Mutating a helical minibinder against a putative Acetoanaerobium transglycosylase

Target sequence: MKRIMIILFIGLILFLGYKSEPKLLLFIKYPQQYKEYVFKYSDLYQIEDELIFSIIKAESNFYPYAKSKKEAKGLMQIIDKTWSWGCSELESPTMNYYNIEDNIKVGTWYMRKLINEFGSEELAVLAYNAGSGNVNAWISKGYLSDTDYTKWEIPFEESKAYINKVMSYRNKYALIYE

Starting binder sequence: WRRRRRARKAIRRQVREQRRRVVAVLAAQLNQANQSSSAEQQERNAQQFRRRVQAINQQAQQQADRALAQLD

A model of the two together, with the target as the first chain:
């Protein structure tokens, strides 16, 4: 009797803790690190800051010196081809991948290029990971025509996981920092 | 500054959502047109789709600019 009541009480405490995430823990899990630069370039390029925070979280978890095996670099995991294009178009040849402001500037500029190409943030997020060529091909095959991106037929499992993760993070950022 | 930033974000969000719905319609139309088309016709359909997306982007930008100007 007494032991069963203790077990039920512990189970209730764990259940109540599970159902409510303290607001402080959400701010830790979904940080707005470097927000002065994210706000600056999201305003400049007219992109939701929530989306930019979400890409940074997905790409590097806010680690400015991140480098992948495929040579993607910095906060927004930018590859050399995209970086060189950005430096040329922005007339800023001395930018550095690992500089916090420079990486956010080029990554946010690149998202604007993709949104302009595809007309949709969801398609642009997919192209950020999978490449514009693949996304164009998938659109032509009818894989990406549903209004609900969770129903898209995305051939690359990594890219499918990527868009679902980024969009989930965006929803969290929108709720936490409204 | 924060009040104006939120208002600008709300305007851009509205325009973005309208654009997204139109692009989804265009993508569905492209898929339907391609189902009975040769590879050559499919490429022409894709080029038309891209041109229509560019036109929608221009319209959305103009709509946003007008709405943002009225905010001032």
């Amino acid at each position: 009797m007494k032991r069963i009541m203790i077990i039920l009480f512990i189970g209730l405490i764990l259940f109540l803790g599970y159902k409510s995430e303290p607001k402080l823990l959400l701010f830790i899990k979904y940080p707005q690190q470097y927000k002065e630069y994210v706000f600056k370039y999201s305003d400049l390029y007219q992109i939701e800051d929530e989306l930019i925070f979400s890409i940074i979280k997905a790409e590097s978890n806010f680690y400015p010196y991140a480098k992948s095996k495929k040579e993607a670099k910095g906060l927004m995991q930018i590859i050399d081809k995209t970086w060189s294009w950005g430096c040329s178009e922005l007339e800023s040849p001395t930018m550095n991948y690992y500089n916090i402001e420079d990486n956010i500037k080029v990554g946010t500029w690149y998202m604007r290029k993709l949104i302009n190409e595809f007309g949709s943030e969801e398609l642009a997020v997919l192209a950020y990971n999978a490449g514009s060529g693949n996304v164009n091909a998938w659109i032509s095959k009818g894989y990406l025509s549903d209004t609900d991106y969770t129903k898209w037929e995305i051939p690359f499992e990594e890219s499918k996981a990527y868009i679902n993760k980024v969009m989930s993070y965006r929803n969290k950022y929108a709720l936490i920092y409204e | 500054w924060r009040r104006r930033r939120r208002a600008r974000k709300a305007i851009r969000r509205q325009v973005r959502e309208q654009r997204r719905r139109v692009v989804a319609v265009l993508a569905a139309q492209l898929n339907q047109a391609n189902q009975s088309s040769s590879a050559e016709q499919q490429e022409r359909n894709a080029q038309q789709f891209r041109r229509r997306v560019q036109a929608i982007n221009q319209q959305a930008q103009q709509q946003a600019d007008r709405a943002l100007a009225q905010l001032d």

The 72-residue binder laid two helices along the target. Early in helix 1, its arginines and K9 faced an acidic patch made of target D43, D49, E50, E48 and E121. The helix then crossed target G119, T147 and S145 to reach I139, S140 and G142. Helix 2 ran back past target I139, F118, N116 and Q46. All structures and binding effects here are model predictions, and experiments might show something different.

Each mutant was compared with the parent sequence, meaning the best binder up to that point. All mutations were in the binder.

V53I/N57D scored far below the parent sequence. V53 had rested against target F118, and N57 had lain against target N116 and hydrogen-bonded to its backbone. The mutant could not be placed reliably. Aspartate lacks asparagine's side-chain hydrogen-bond donor and brings a negative charge near target E117, while isoleucine needs more room than valine, so either could have been responsible.

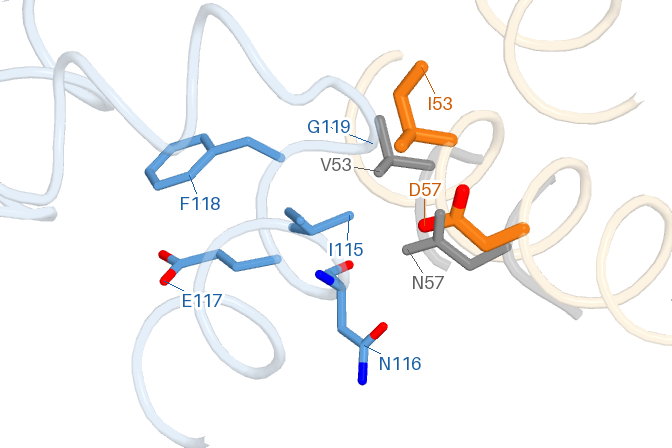
V53I and N57D near target N116, E117 and F118, with old side chains in gray, new ones in orange and target residues in blue. In every panel, a dashed line is a polar contact in that particular model; the description keeps to bonds found in a majority of the models.

F49M/V53D was strongly disfavored by the calculation. F49 and V53 had covered the hydrophobic target residues I139 and F118, and no dependable complex emerged once both were replaced. Putting a carboxylate against a phenyl ring was a plausible cost, though the loss of the ring at binder position 49 may also have mattered.

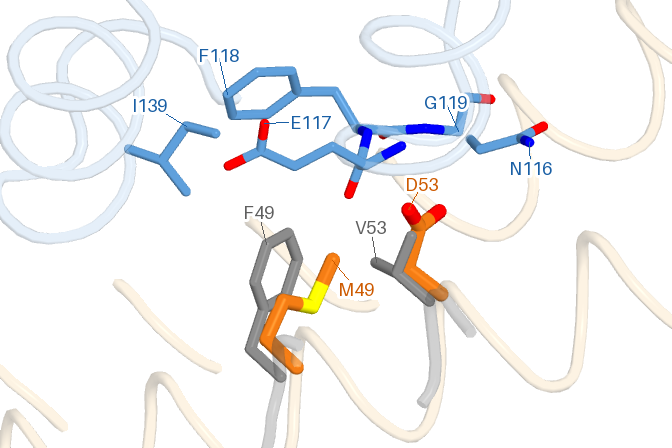
F49M and V53D, overlaid on the parent's pose, with target F118 and I139.

With R12K/R16M/F49L, predicted binding was greatly reduced. R12 had leaned on target Q46, F49 had met target I139, and R16 had formed salt bridges with target E48 and E121. The mutant's position was too uncertain to read contacts from. Methionine cannot pair with glutamate, which made R16M a suspect, but its effect was not separated from the others.

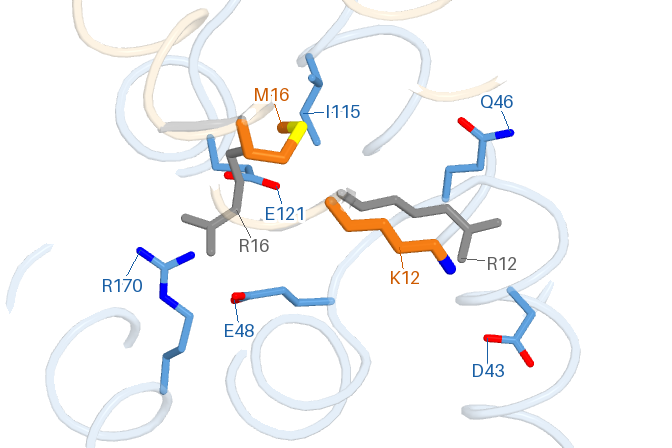
R12K and R16M, superimposed on the parent's pose, with target Q46, E48 and E121.

N31A scored far above the parent sequence and replaced it. N31 had pressed against target G142, whereas alanine only grazed the target stretch from I139 to G142, along with S145. Binder L30 gained contact with target S140, although R5 lost target F39 and D43, and R12 lost Q46. The gain belonged to this one mutation, yet the contacts did not readily explain its size. Alanine may have relieved crowding and avoided burying an unpaired amide, and it also favors a helix.

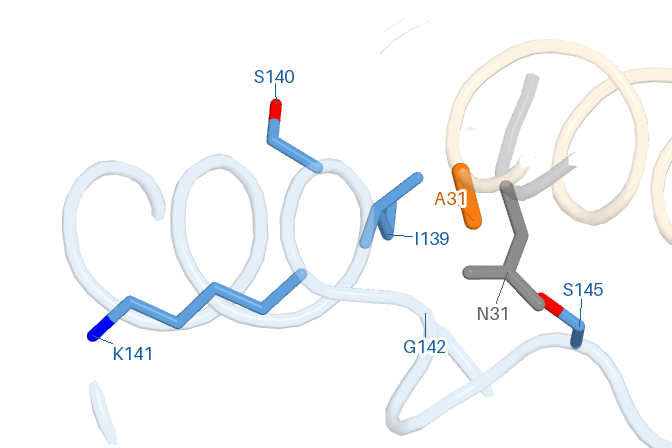
N31A beside target I139, S140, K141, G142 and S145.

For R20L/A28V/F49L, made on the N31A parent, predicted binding fell sharply. R20 had hydrogen-bonded to the backbone of target T147, which a leucine side chain cannot do. A28 had only skimmed target S145, and F49 again gave up its ring beside target I139. No trustworthy placement resulted, so the cause remained open.

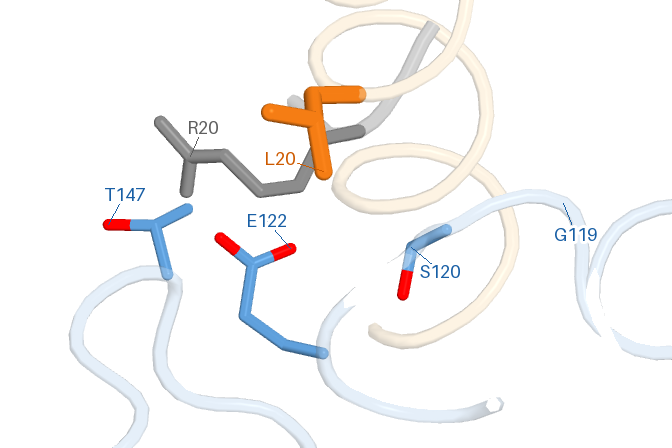
R20L near target S120, E122 and T147.

The calculation strongly disfavored K9I/R19F. In this parent, K9 formed a salt bridge with target E50, while R19 paired with target E121 and both lay against G119 and hydrogen-bonded to its backbone. I9 and F19 scarcely reached the target. Binder R12 regained target Q46, but that apparently did little to offset hydrophobic side chains at two positions that had made charged contacts.

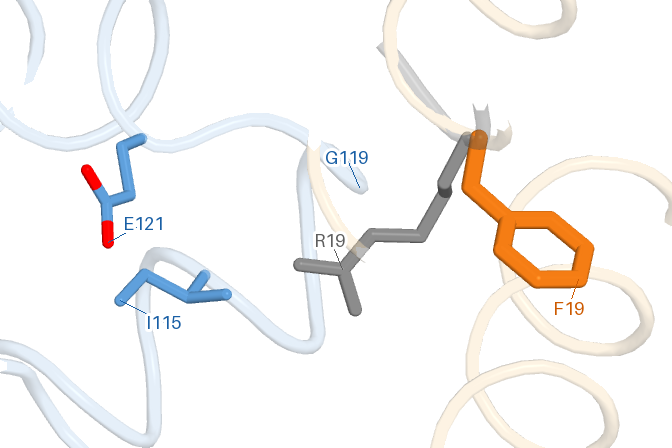
R19F with target I115, G119 and E121.

K9R/R16L/A31L also scored far below the parent sequence, and its binding geometry could not be settled. K9R kept the positive charge that had paired with target E50. R16L, however, removed the partner of target E48 and E121, and A31L put bulk near target G142, where a smaller residue had helped. Those two were the likelier causes.

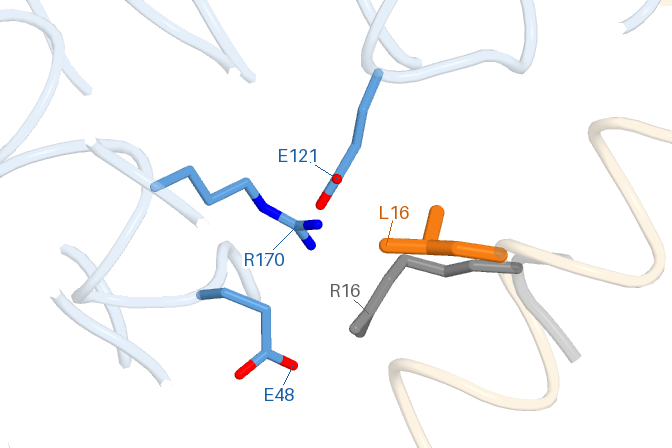
R16L facing target E48, E121 and R170.

A31K/Q54Y reduced predicted binding. Lysine restored the contact with target G142 that asparagine had made, and Y54 found no lasting partner in place of the hydrogen bond from Q54 to the backbone of target N116. Elsewhere, binder R5 reached target F39 and binder Q61 hydrogen-bonded to target Q46. The result fit a preference for a small residue at position 31, although Q54Y could have contributed.

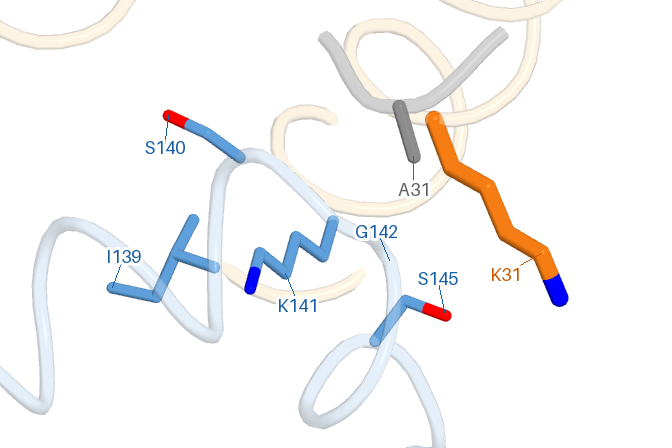
A31K next to target S140, K141 and G142.

A27V/Q54S left predicted binding essentially unchanged, and the parent sequence was kept. Position 27 shifted its contact from target S145 to I139, while binder L30 came away from I139 and S140. Serine lost the hydrogen bond to target N116, and binder R20 lost its bond to target T147, but binder Q61 gained one to target Q46. The Q54 bond thus seemed dispensable, unless gains elsewhere masked its loss.

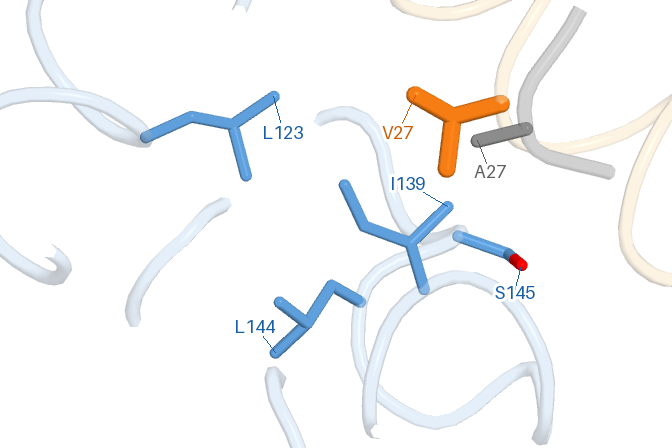
A27V among target L123, I139, L144 and S145.

R13H/R19A/A46M scored below the parent sequence. Histidine, shorter than arginine and mostly neutral, lost the salt bridge to target E48. Alanine gave up the bonds from R19 to target E121 and G119. Position 46, which had hardly touched target S140, now reached N136, and binder R5 and R12 recovered their starting contacts. The missing arginine interactions probably outweighed these additions.

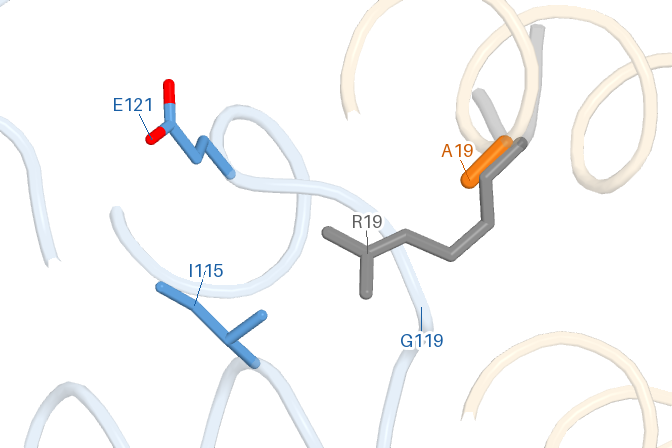
R19A near target I115, G119 and E121.

Predicted binding was much reduced for K9Y/R13K/L30V. Tyrosine lay against target E48 and E50 but could not replace the salt bridge from K9. K13 kept its charge yet failed to hold target E48, suggesting that arginine's reach mattered. V30 lost the packing of leucine on target I139 and S140. Any of these losses could have driven the result.

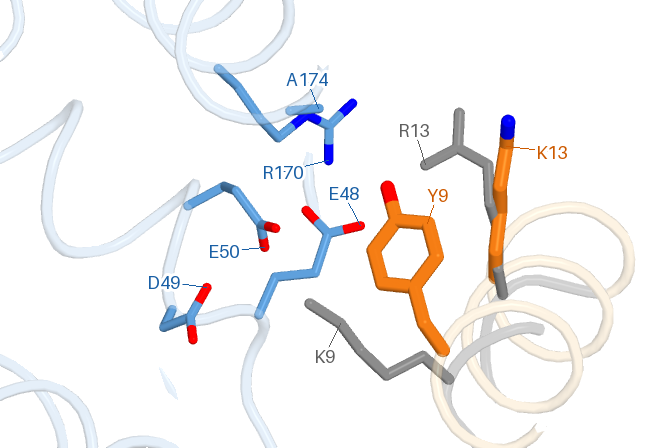
K9Y and R13K opposite target E48, D49 and E50.

R19Y/A24R was heavily disfavored by the calculation. Tyrosine stayed against target G119 but lost the backbone hydrogen bond and the salt bridge to target E121. R24 contacted target T147, as alanine had, without finding an acidic partner. New contacts from binder W1 and R5 to target F39, and from R5 to S42, did not rescue the mutant. Every replacement of R19 had now accompanied a decline, though always alongside other mutations.

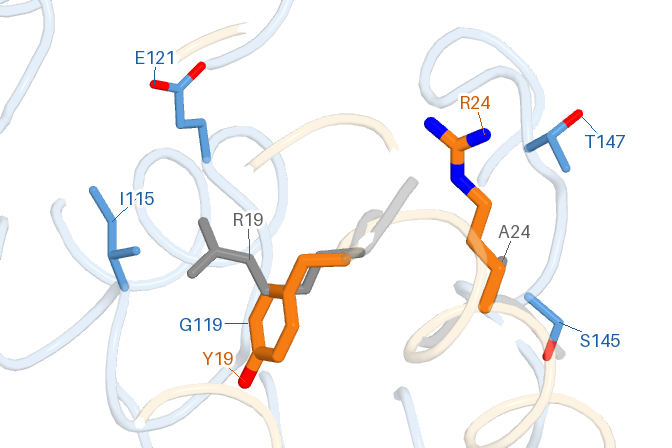
R19Y and A24R with target G119, E121, S145 and T147.

K9H scored below the parent sequence. The salt bridge to target E50 gave way to a glancing contact, with no other interface change. This single mutation showed that histidine was a poorer fit here, most likely because the acidic patch suits a long, fully charged side chain.

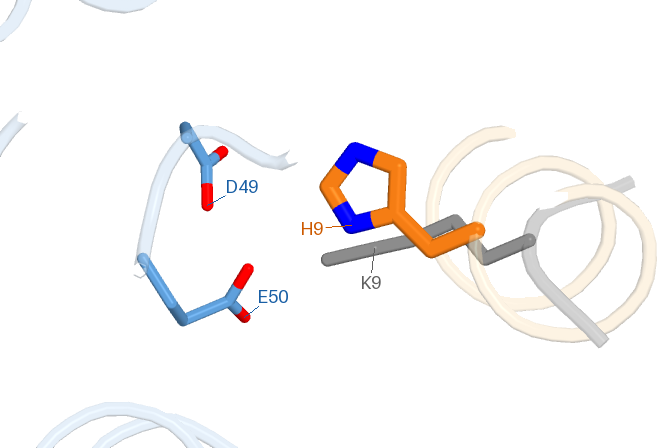
K9H beside target D49 and E50.

A46M/F49Y improved predicted binding and became the parent sequence. Methionine again extended to target N136, and tyrosine kept an aromatic ring against target I139. Binder R20 gained contact with target E122 and binder N34 gained a hydrogen bond to target S140, which binder L30 no longer packed against. Better filling of this surface may have helped, but neither mutation was tested alone. A46M had also appeared in a disfavored mutant, there combined with the loss of R13 and R19.

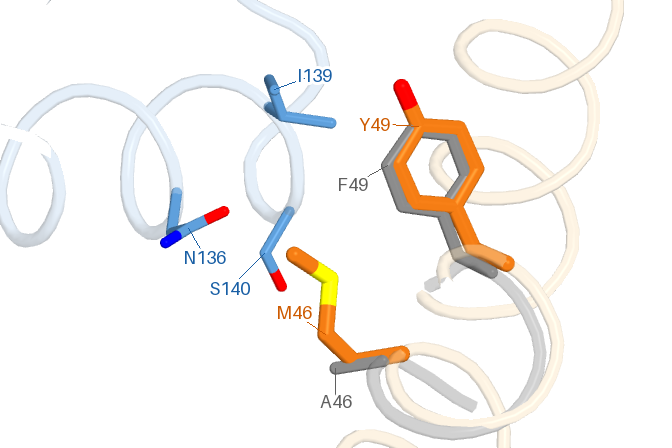
A46M and F49Y with target N136, I139 and S140.

On that parent, A28Y made no appreciable difference to predicted binding and was not kept. Tyrosine, like alanine, only brushed target S145, while binder L30 regained target S140. Position 28 appeared to lie at the rim of the interface, where a large side chain fit without adding much.

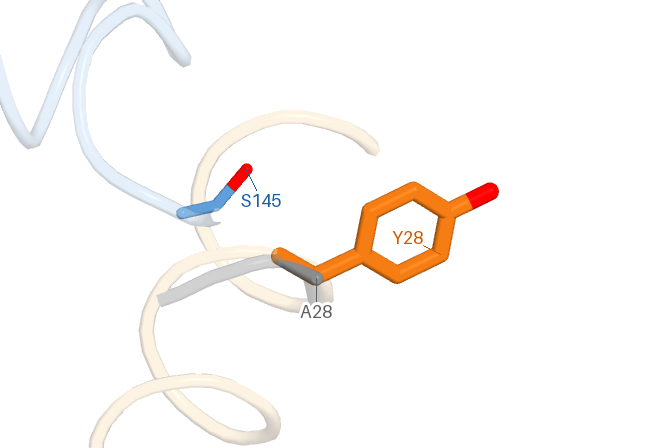
A28Y near target S145.

R12L/A24M/N57V was favored by the calculation and was carried forward. L12 settled on target Q46, where R12 had no stable contact in the parent. M24 moved from the alanine's contact with target T147 to S145 and W152, setting a flexible hydrophobic chain against an aromatic ring. V57 exchanged a backbone hydrogen bond for packing on target N116. Binder M46 also spread onto target I139 and S140, and binder Q54 gained a hydrogen bond to the backbone of target E117. Added packing was a reasonable explanation, though no single mutation could be credited.

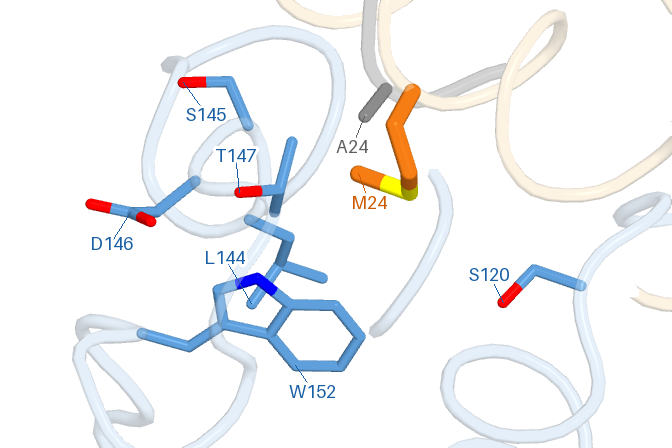
A24M with target S145, T147 and W152.

This mutant was the best design overall. It carried R12L/A24M/N31A/A46M/F49Y/N57V, scored far above the starting binder and had a confidently predicted interface.

Final binder sequence: WRRRRRARKAILRQVREQRRRVVMVLAAQLAQANQSSSAEQQERNMQQYRRRVQAIVQQAQQQADRALAQLD

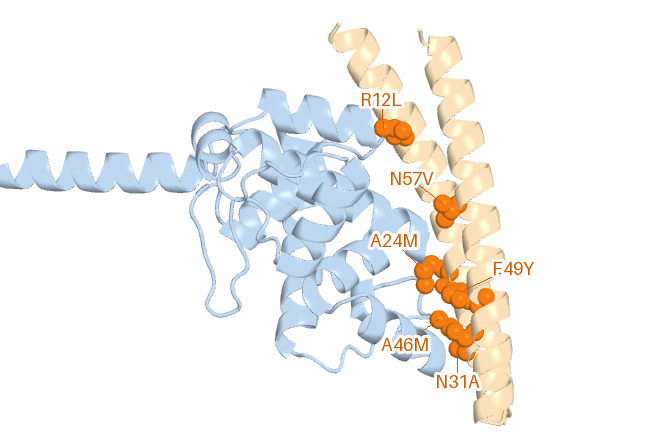
The final complex, with the target in pale blue, the binder in pale orange and the side chains that differ from the start as orange spheres.

The predictions favored a binder that met the target's acidic residues with long cationic side chains. In the final design, binder R5 paired with target D43 and D49, K9 with D49 and E50, R13 with E48, and R16 with E48 and E121. Binder R19 and R20 hydrogen-bonded to the backbones of target G119 and T147, with R20 also pairing with E122. Every mutant that altered position 9, 13, 16, 19 or 20 was disfavored, although only K9H was tested alone.

Beyond the charged patch, the predictions favored hydrophobic packing. Binder L30, M46 and an aromatic ring at 49 gathered around target I139, while V53 sat on target F118, M24 on W152, V57 on N116 and L12 on Q46. Most of this evidence came from combined mutations. The clearest single preference was for alanine at binder position 31, beside target G142, whereas position 28 tolerated bulk and 27 and 54 allowed some change. The calculations argued against a larger residue at 31 and against stripping the positive charges that faced the acidic patch, and more tentatively against losing the ring at 49 or placing aspartate at 53 or 57.